# Fitting a nanobody to a helix-turn-helix protein

Let us begin with the surface our binder covers: a patch of helices and adjoining loops, where leucines lie among polar and charged side chains. It belongs to a DNA-binding helix-turn-helix protein from Enterobacterales, and the binder is a nanobody.

Target sequence: MWISHLLTLCKIIIKEGIMIPKRLKYARISNGYTQEQLAELVGIQGANSSSRLSSYEVGRTEPPFSLVVKIANLLDYPEYYFYTIDDDLASDLLEMHRNRTNPTKNKFYSSVIEEKKLSKKVDEAKRLAIEIIDCLNK

Starting nanobody: QVQLQESGGGLVQAGGSLRLSCAVSGILVSDAQMYWYRQAPGKQRELVAIINRNGIPFYADSAKGRFTISRDNTKNTVYLQMDNLKPEDTAVYYCNAKYEGVHYWGQGTQVTVSS

Predicted complex (target, then binder):
């Protein structure tokens, strides 16, 4: 009995998110790859490799997460982009990923990131959080 | 001011080996996705290998099992080890860096494989 409940909870906990097919298609086309080229580079083997990739892009089948990680690494996309339902959030996450090493272009995140190196700026984020809490309690 | 300089090309007999180097300045190789391309006379430029920012390699089918891409972060240099070379590997080999969405190209190095 309790083993069956634990197995059910494990299945819920490890239940994979459904990959968003249009994210894969967009990422491939934006990087200038054909379905055949992408399949070749990430090691999708077999005579039907581009057909399998096409099936993922239209949502007919679900790719393994390990494959999505390989694709994300190849395309320099964050893997969570492919699992983000909201189009605007997905676009924002992608832009943040692209600009992660340029503090000039990543204004919001460069101030947070640099503050991990400089303890003085932790207080500014804390002050902003306190102001939000105060606003909610009015 | 990103600059890439390839070296290590030359003439080699079929079955031989060469190691190409791509010295990079202006960026860290660990902050870029690094590529090797090649272009044979009269053919379109083709991708050979990729090494991503985390050091994970990817290969075109023509290179799998024979070529190895690697990098040395302390020398800021990317390498292409080419083994079991064939006459069809004869081409100009180009290093490329993708950094913050922009591609930077080297001048290329000639590899000639005689039969």
């Amino acid at each position: 009995m309790w083993i069956s409940h634990l197995l059910t909870l494990c299945k819920i906990i490890i239940k994979e998110g459904i990959m968003i097919p249009k994210r894969l298609k967009y990422a491939r086309i934006s990087n200038g790859y054909t379905q055949e080229q992408l399949a070749e580079l990430v090691g999708i083997q077999g005579a039907n490799s581009s057909s399998r990739l096409s099936s993922y892009e239209v949502g007919r089948t679900e790719p393994p997460f390990s494959l999505v990680v390989k694709i994300a690494n190849l395309l320099d996309y964050p893997e969570y982009y492919f699992y983000t339902i909201d189009d605007d959030l997905a676009s924002d996450l992608l832009e943040m990923h692209r600009n992660r090493t340029n503090p000039t272009k990543n204004k919001f995140y460069s101030s947070v990131i640099e503050e991990k190196k400089l303890s003085k700026k932790v207080d500014e984020a804390k002050r902003l959080a306190i102001e939000i809490i105060d606003c909610l309690n009015k | 001011q990103v600059q890439l300089q390839e070296s290590g090309g030359g003439l080699v007999q079929a079955g031989g080996s060469l190691r190409l180097s791509c010295a990079v300045s202006g960026i860290l190789v660990s902050d870029a996705q690094m590529y090797w391309y090649r272009q044979a006379p009269g053919k379109q430029r083709e991708l050979v290998a990729i090494i991503n920012r985390n050091g994970i390699p990817f290969y075109a089918d023509s290179a799998k099992g024979r070529f190895t891409i690697s990098r040395d972060n302390t020398k800021n240099t990317v390498y292409l080890q080419m083994d079991n070379l064939k006459p069809e590997d004869t081409a100009v080999y180009y290093c490329n860096a993708k950094y913050e969405g922009v591609h930077y190209w080297g001048q290329g190095t000639q590899v000639t494989v005689s039969s």

Every structure and outcome you will see is a computer prediction, untested by experiment. Residues are numbered sequentially along each chain, with no antibody scheme. In each round, a script mutates the running best, which begins as the starting nanobody.

## Round 1: Phe58Leu, Tyr99Lys and Glu100Pro

Together, Phe58Leu, Tyr99Lys and Glu100Pro render the binder far less potent in predicted binding. Beforehand, Phe58 in CDR2 rests on the target's Leu41, Asn73 and Leu74. In CDR3, Tyr99 grazes target Thr101 and Glu100 hydrogen-bonds to target Asn102. The variant has no reliable pose, and we cannot single out a cause.

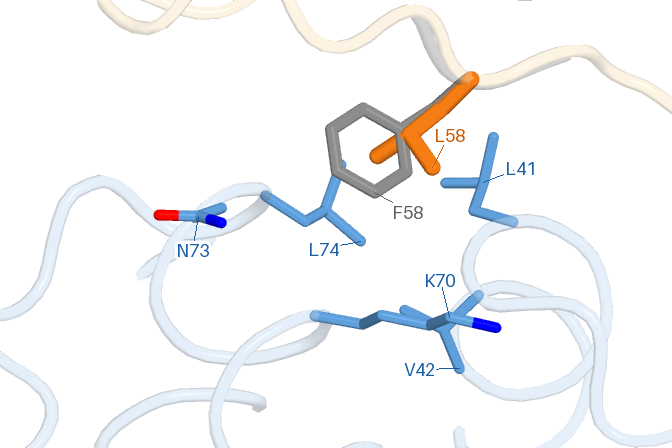
Phe58Leu, overlaid on the earlier pose near Leu41, Asn73 and Leu74, with the old side chain gray, the new one orange and target residues blue. Throughout, dashed lines are the polar contacts of just the one model drawn; the text follows the consensus of the predictions, so the two can differ.

## Round 2: Phe58Lys

For Phe58Lys alone, the predicted binding outlook is strongly negative. A flexible, charged chain replaces the ring lying against two target leucines, and no convincing complex emerges. Presumably this greasy patch is a poor home for a charge.

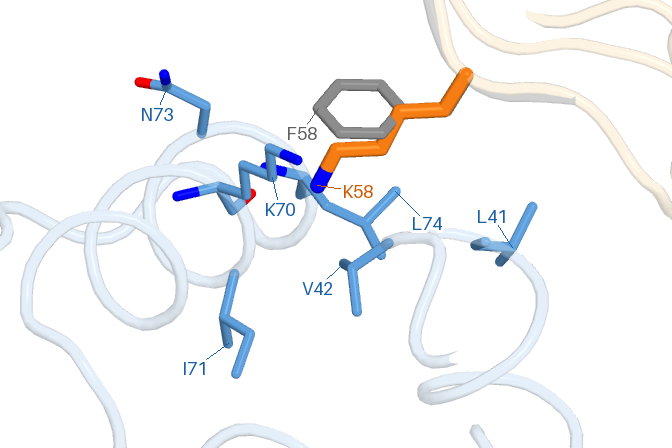
Phe58Lys, overlaid on the earlier pose near target Leu41, Asn73 and Leu74.

## Round 3: Gln33Tyr

Set against the running best, the Gln33Tyr variant has superior predicted binding. The glutamine, in CDR1, hydrogen-bonds to the backbone of target Leu74. Tyrosine bonds to the backbone of Asn73 instead and packs against Asn73 and Asp76. The likely advantage is a side chain that offers both a hydrogen bond and a broad face. We carry Tyr33 forward.

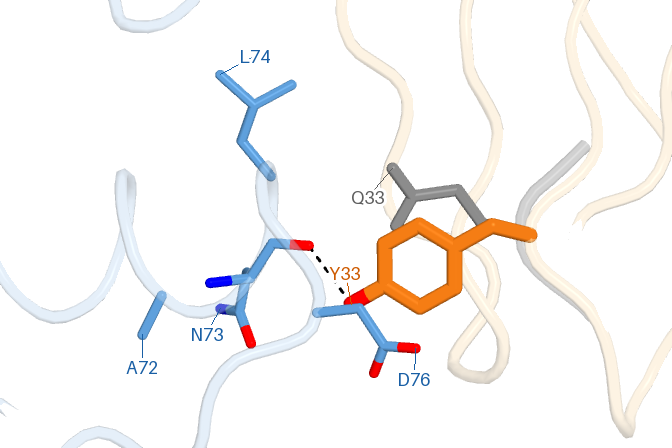
Gln33Tyr beside target Asn73, Leu74 and Asp76.

## Round 4: Phe58Ile

Phe58Ile is predicted to make the binder much less potent. Phenylalanine here covers target Asn73 and Leu74, whereas isoleucine leaves the placement uncertain. Both are hydrophobic, so the ring's size and flatness probably matter too.

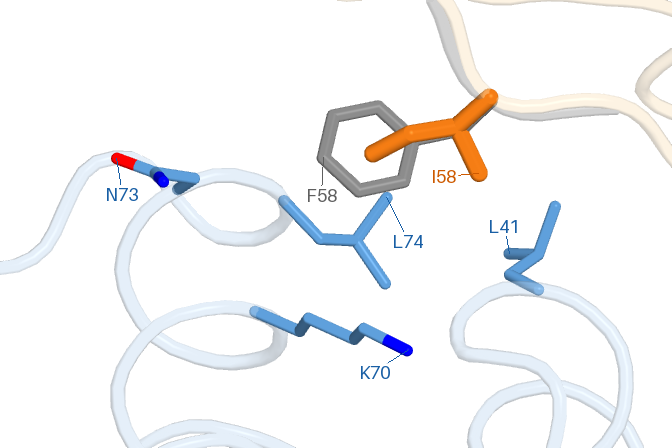
Phe58Ile, overlaid on the earlier pose near target Leu41, Asn73 and Leu74.

## Round 5: Asp31Trp

With Asp31Trp, the computed binding outlook is positive. Neither side chain at this CDR1 position holds a steady contact with the target. Elsewhere, binder Glu100 picks up a hydrogen bond to target Asn102, but the local contacts do not explain the gain. Trp31 joins the running best.

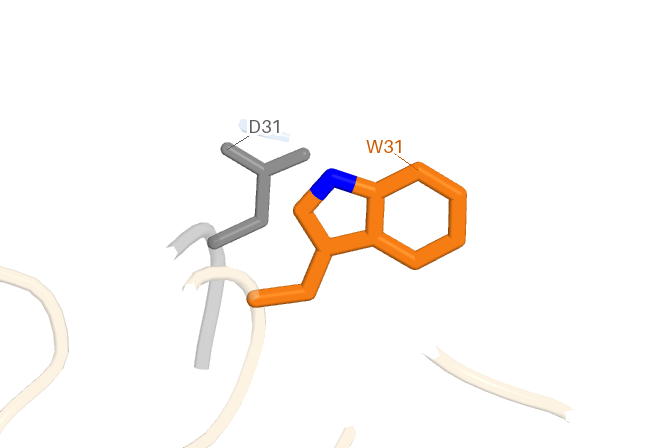
Asp31Trp, with no target residue close enough to be drawn.

## Round 6: Phe58Ile

Phe58Ile, now alongside Trp31, is compared with the running best, and its modelled binding is far inferior. The ring's packing against target Leu41, Asn73 and Leu74 again gives way to an uncertain pose, so the result holds in both backgrounds.

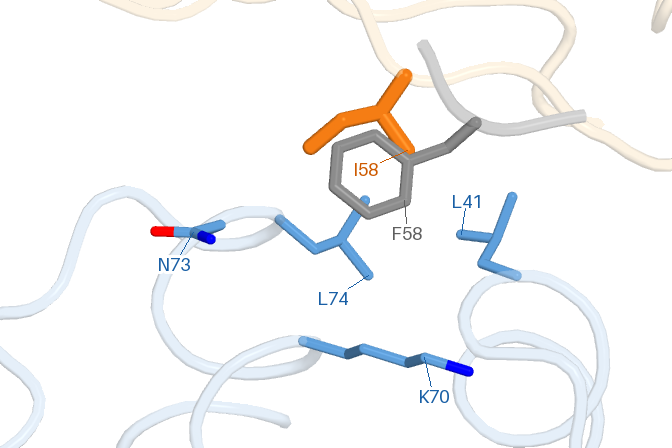
Phe58Ile among target Leu41, Lys70, Asn73 and Leu74.

## Round 7: Asn52Glu, Phe58Pro and Tyr59Asp

Asn52Glu, Phe58Pro and Tyr59Asp, all in CDR2, leave the binder far less potent in the prediction. Originally, Asn52 hydrogen-bonds to the backbone of target Asn73, Phe58 covers the leucine patch, and Tyr59 brushes target Glu40 and Leu41. Afterwards there is no dependable pose. Losing the ring could suffice, but two new negative charges arrive with it.

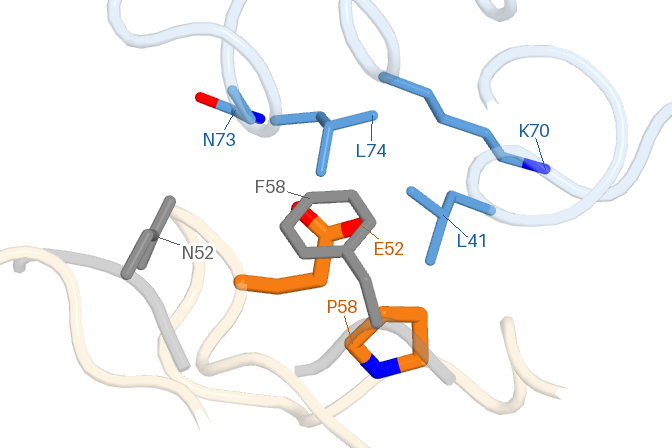
Phe58Pro and Asn52Glu, overlaid on the earlier pose near target Leu41, Asn73 and Leu74.

## Round 8: Ile50Asn

The predicted outlook for Ile50Asn binding is sharply negative. This CDR2 isoleucine only skims the target's Tyr33, Leu41 and Leu74, yet with asparagine the binder finds no settled position. A polar amide may sit badly among those nonpolar groups, or isoleucine may support the binder's own shape.

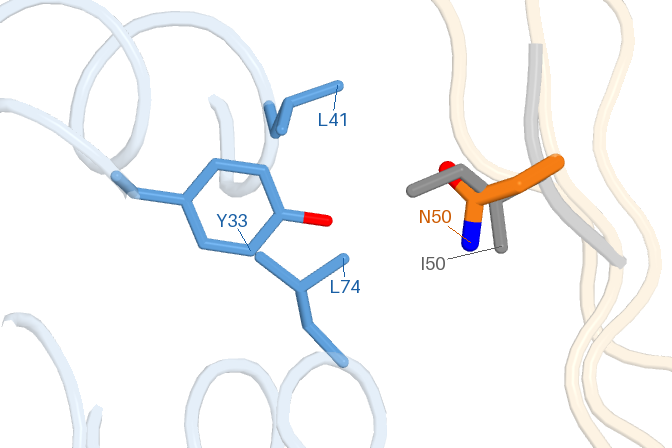
Ile50Asn, overlaid on the earlier pose near target Tyr33, Leu41 and Leu74.

## Round 9: Tyr33His

Against the running best, Tyr33His gives markedly inferior predicted binding. The binder's tyrosine now bonds to the backbones of target Asn73 and Asp76, packing on both and on Leu74. Histidine bonds to the Leu74 backbone and packs only on Asp76. Its shorter reach seems costly, even though binder Trp31 gains a contact with target Thr101.

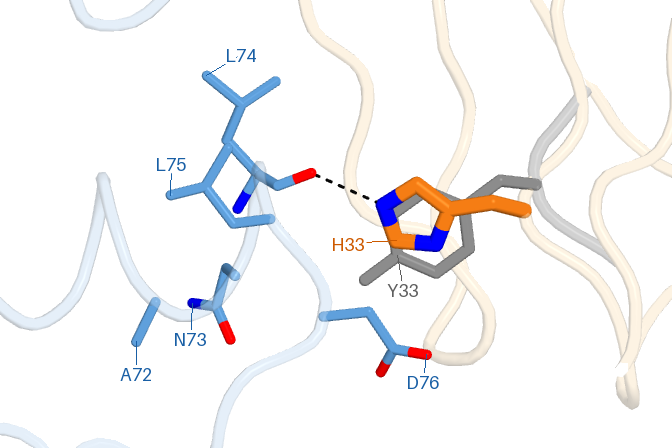
Tyr33His beside target Asn73, Leu74 and Asp76.

## Round 10: Glu100Asp

Glu100Asp renders the binder more potent, as modelled. Both acids hydrogen-bond to target Asn102 and form a salt bridge with Lys105, but the shorter aspartate also packs against that lysine. Meanwhile, binder Arg53 settles onto target Thr101 and escapes the like charge of target Arg100, while binder Lys98 loses its bond to target Asn31. A snugger fit plausibly outweighs that loss. We keep Asp100.

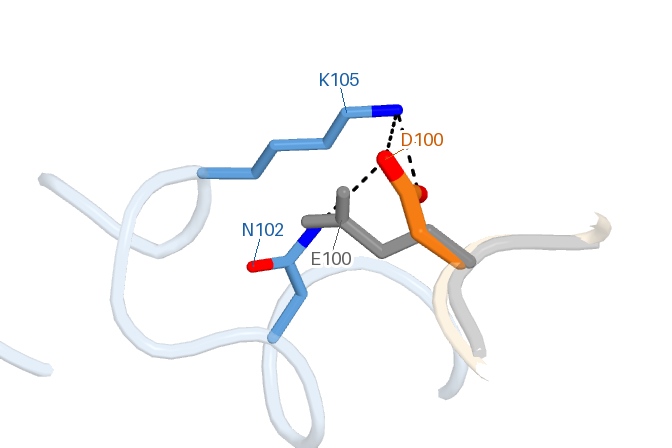
Glu100Asp with target Asn102 and Lys105.

## Round 11: Asn52Phe

For Asn52Phe, the computed binding outlook is very negative. A bulky ring cannot replace the amide's hydrogen bond to the backbone of target Asn73, and it may crowd the site. The prediction yields no trustworthy arrangement.

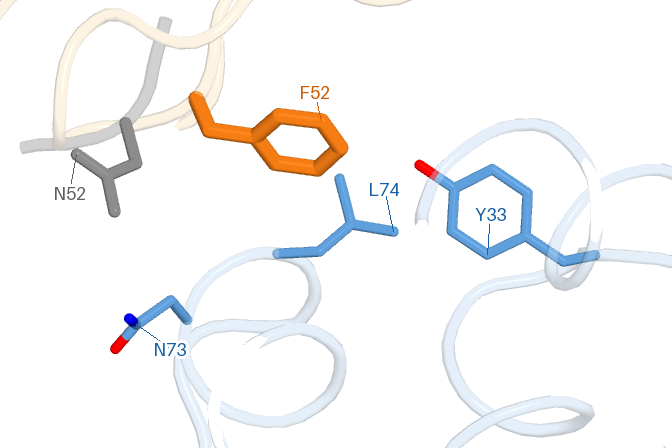
Asn52Phe near target Tyr33, Asn73 and Leu74.

## Round 12: Asn52Ser

Beside the running best, the Asn52Ser variant shows inferior predicted binding. Serine still hydrogen-bonds to target Asn73, but no longer to its backbone, and binder Tyr33 loses its bond to the Asp76 backbone. Being small and polar seems insufficient here, and asparagine's geometry may also help position that tyrosine.

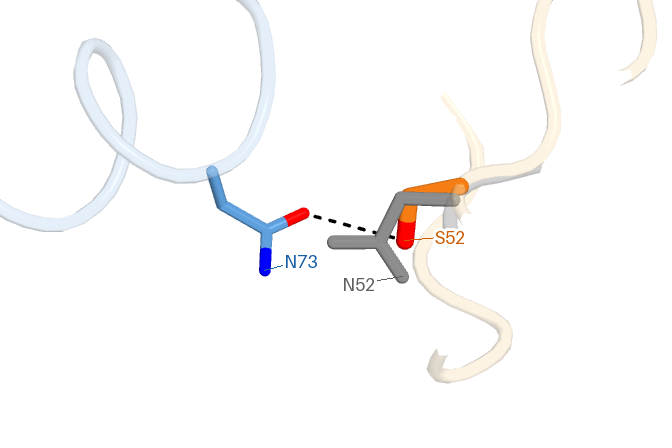
Asn52Ser beside target Asn73.

## Round 13: Leu28Ala, Tyr59Phe and Tyr99Phe

Leu28Ala, Tyr59Phe and Tyr99Phe together make for a more potent binder in the prediction. Position 28, in CDR1, has no steady target contact either way, and position 59 still just brushes target Glu40 and Leu41. Position 99 trades a hydrogen bond to target Asn102 for packing against it. That is the visible change, but no mutation is isolated for credit. All three go forward.

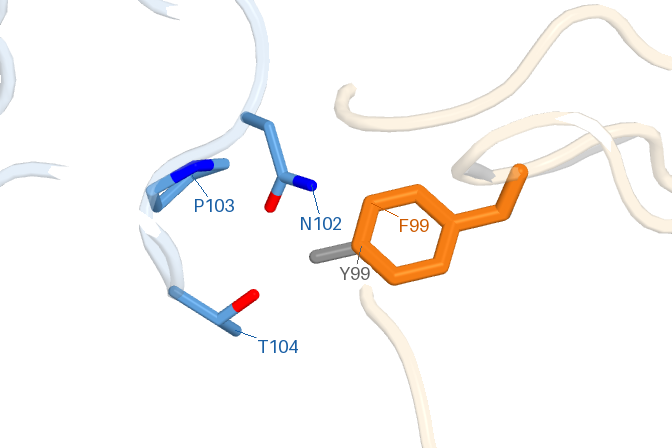
Tyr99Phe near target Asn102, Pro103 and Thr104.

## Round 14: Asn54Asp, Phe99Tyr and Asp100Gln

For Asn54Asp, Phe99Tyr and Asp100Gln combined, the predicted binding outlook is negative. Position 54, in CDR2, makes no steady contact before or after. Tyr99 loses the packing on target Asn102, and neutral Gln100 merely grazes Thr101 and Asn102, giving up the hydrogen bond and the Lys105 salt bridge.

Binder Trp31 also leaves target Pro103, while binder Arg53 leaves Thr101 and again nears target Arg100. The lost charge is a reasonable suspect, though these mutations cannot be separated.

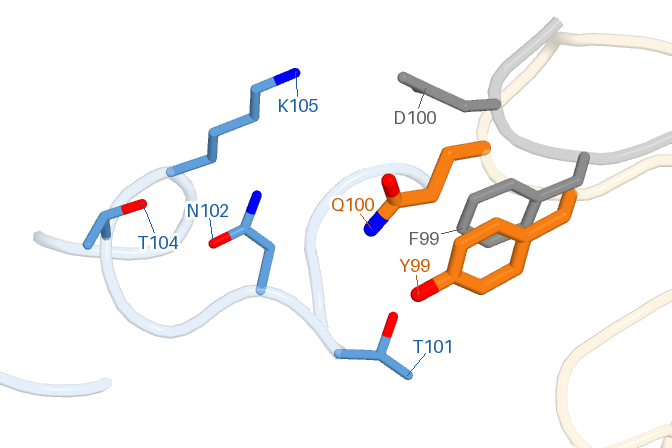
Asp100Gln and Phe99Tyr near target Thr101, Asn102 and Lys105.

## Round 15: Tyr33Gln

When Tyr33Gln is set against the running best, its computed binding is far inferior. Tyrosine's packing and backbone bonds to target Asn73 and Asp76 give way to a bond to the Leu74 backbone. Binder Trp31, Ile50 and Arg53 also lose their packing on target Pro103, Leu41 and Thr101, respectively. This suggests that tyrosine steadies the wider interface.

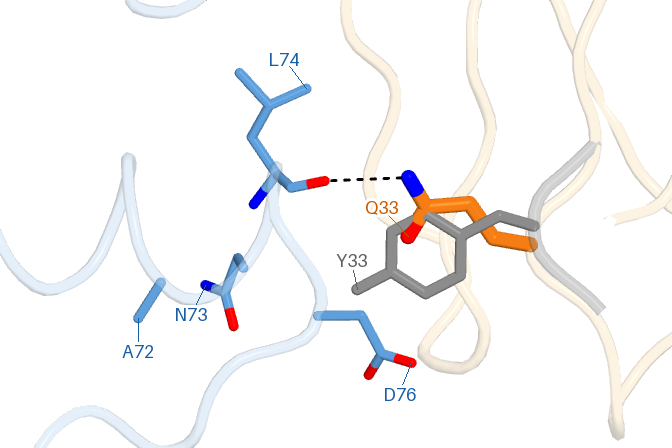
Tyr33Gln beside target Asn73, Leu74 and Asp76.

## Round 16: Tyr33Trp

Tyr33Trp renders the binder far less potent, according to the prediction. Tyrosine's fit along target Asn73, Leu74 and Asp76 is replaced by no credible pose. Tryptophan is larger and lacks the hydroxyl, so the site apparently needs more than an aromatic ring.

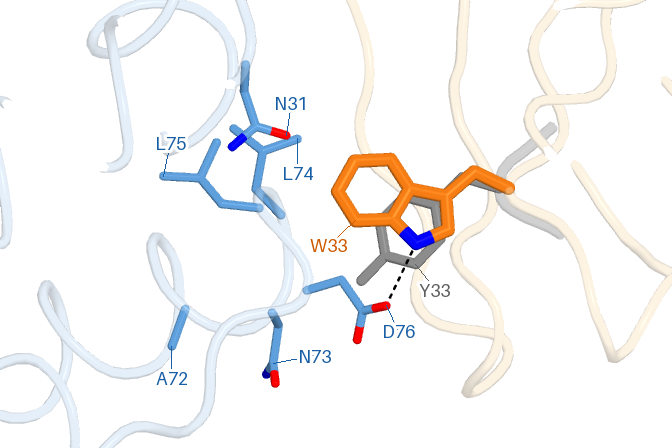
Tyr33Trp near target Asn73, Leu74 and Asp76.

## Round 17: Ile56Met

For Ile56Met, the predicted binding outlook is about neutral. Both side chains at this CDR2 position pack against target Asn73, suggesting some freedom of shape. The running best keeps its isoleucine.

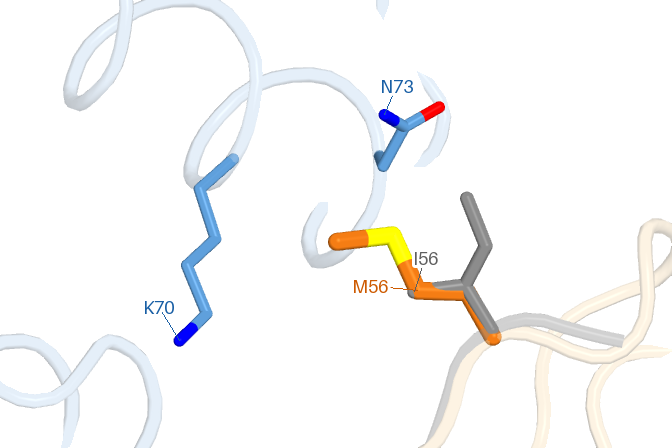
Ile56Met near target Lys70 and Asn73.

## The overall best, and what this target wants

The best design comes from round 13 and carries Leu28Ala, Asp31Trp, Gln33Tyr, Tyr59Phe, Tyr99Phe and Glu100Asp. Its predicted binding is far better than the starting nanobody's, and its interface is modelled with confidence.

Final nanobody: QVQLQESGGGLVQAGGSLRLSCAVSGIAVSWAYMYWYRQAPGKQRELVAIINRNGIPFFADSAKGRFTISRDNTKNTVYLQMDNLKPEDTAVYYCNAKFDGVHYWGQGTQVTVSS

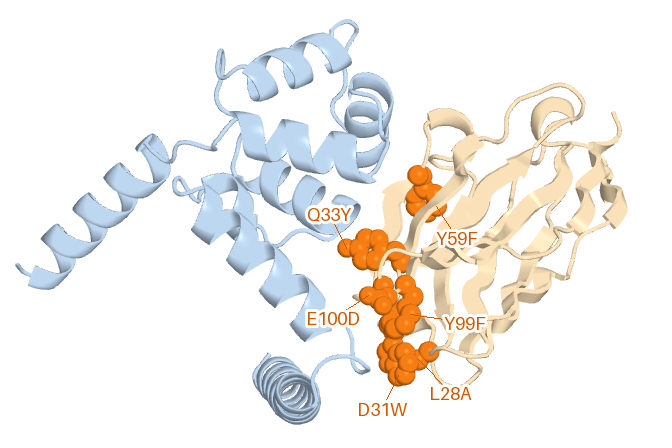
The final complex, with the target pale blue, the binder pale orange and side chains that differ from the start as orange spheres.

So what should we take away? Around target Leu41, Asn73 and Leu74, the predictions favor a flat phenylalanine at binder position 58 and nonpolar support from Ile50, while position 56 accepts isoleucine or methionine. Along the target backbone at Asn73 and Asp76, they favor the binder's Tyr33 and Asn52, whose precise reach seems to matter. Framework Leu47, Asp61 and Lys64 also touch target Leu41 or Glu40, but remain untested.

Toward the target's Asn102 and Lys105, the predictions favor a short acid at binder position 100. Nearby, binder Phe99 packs on Asn102, Trp31 packs on Pro103, and Arg53 contacts Thr101 while forming a salt bridge with Asp76, though the worth of each contact is uncertain.

The predictions argue against lysine or isoleucine at binder position 58, a polar amide at 50, and any of the replacements tried for Tyr33 or Asn52. At those positions, even a chemically similar side chain deserves caution.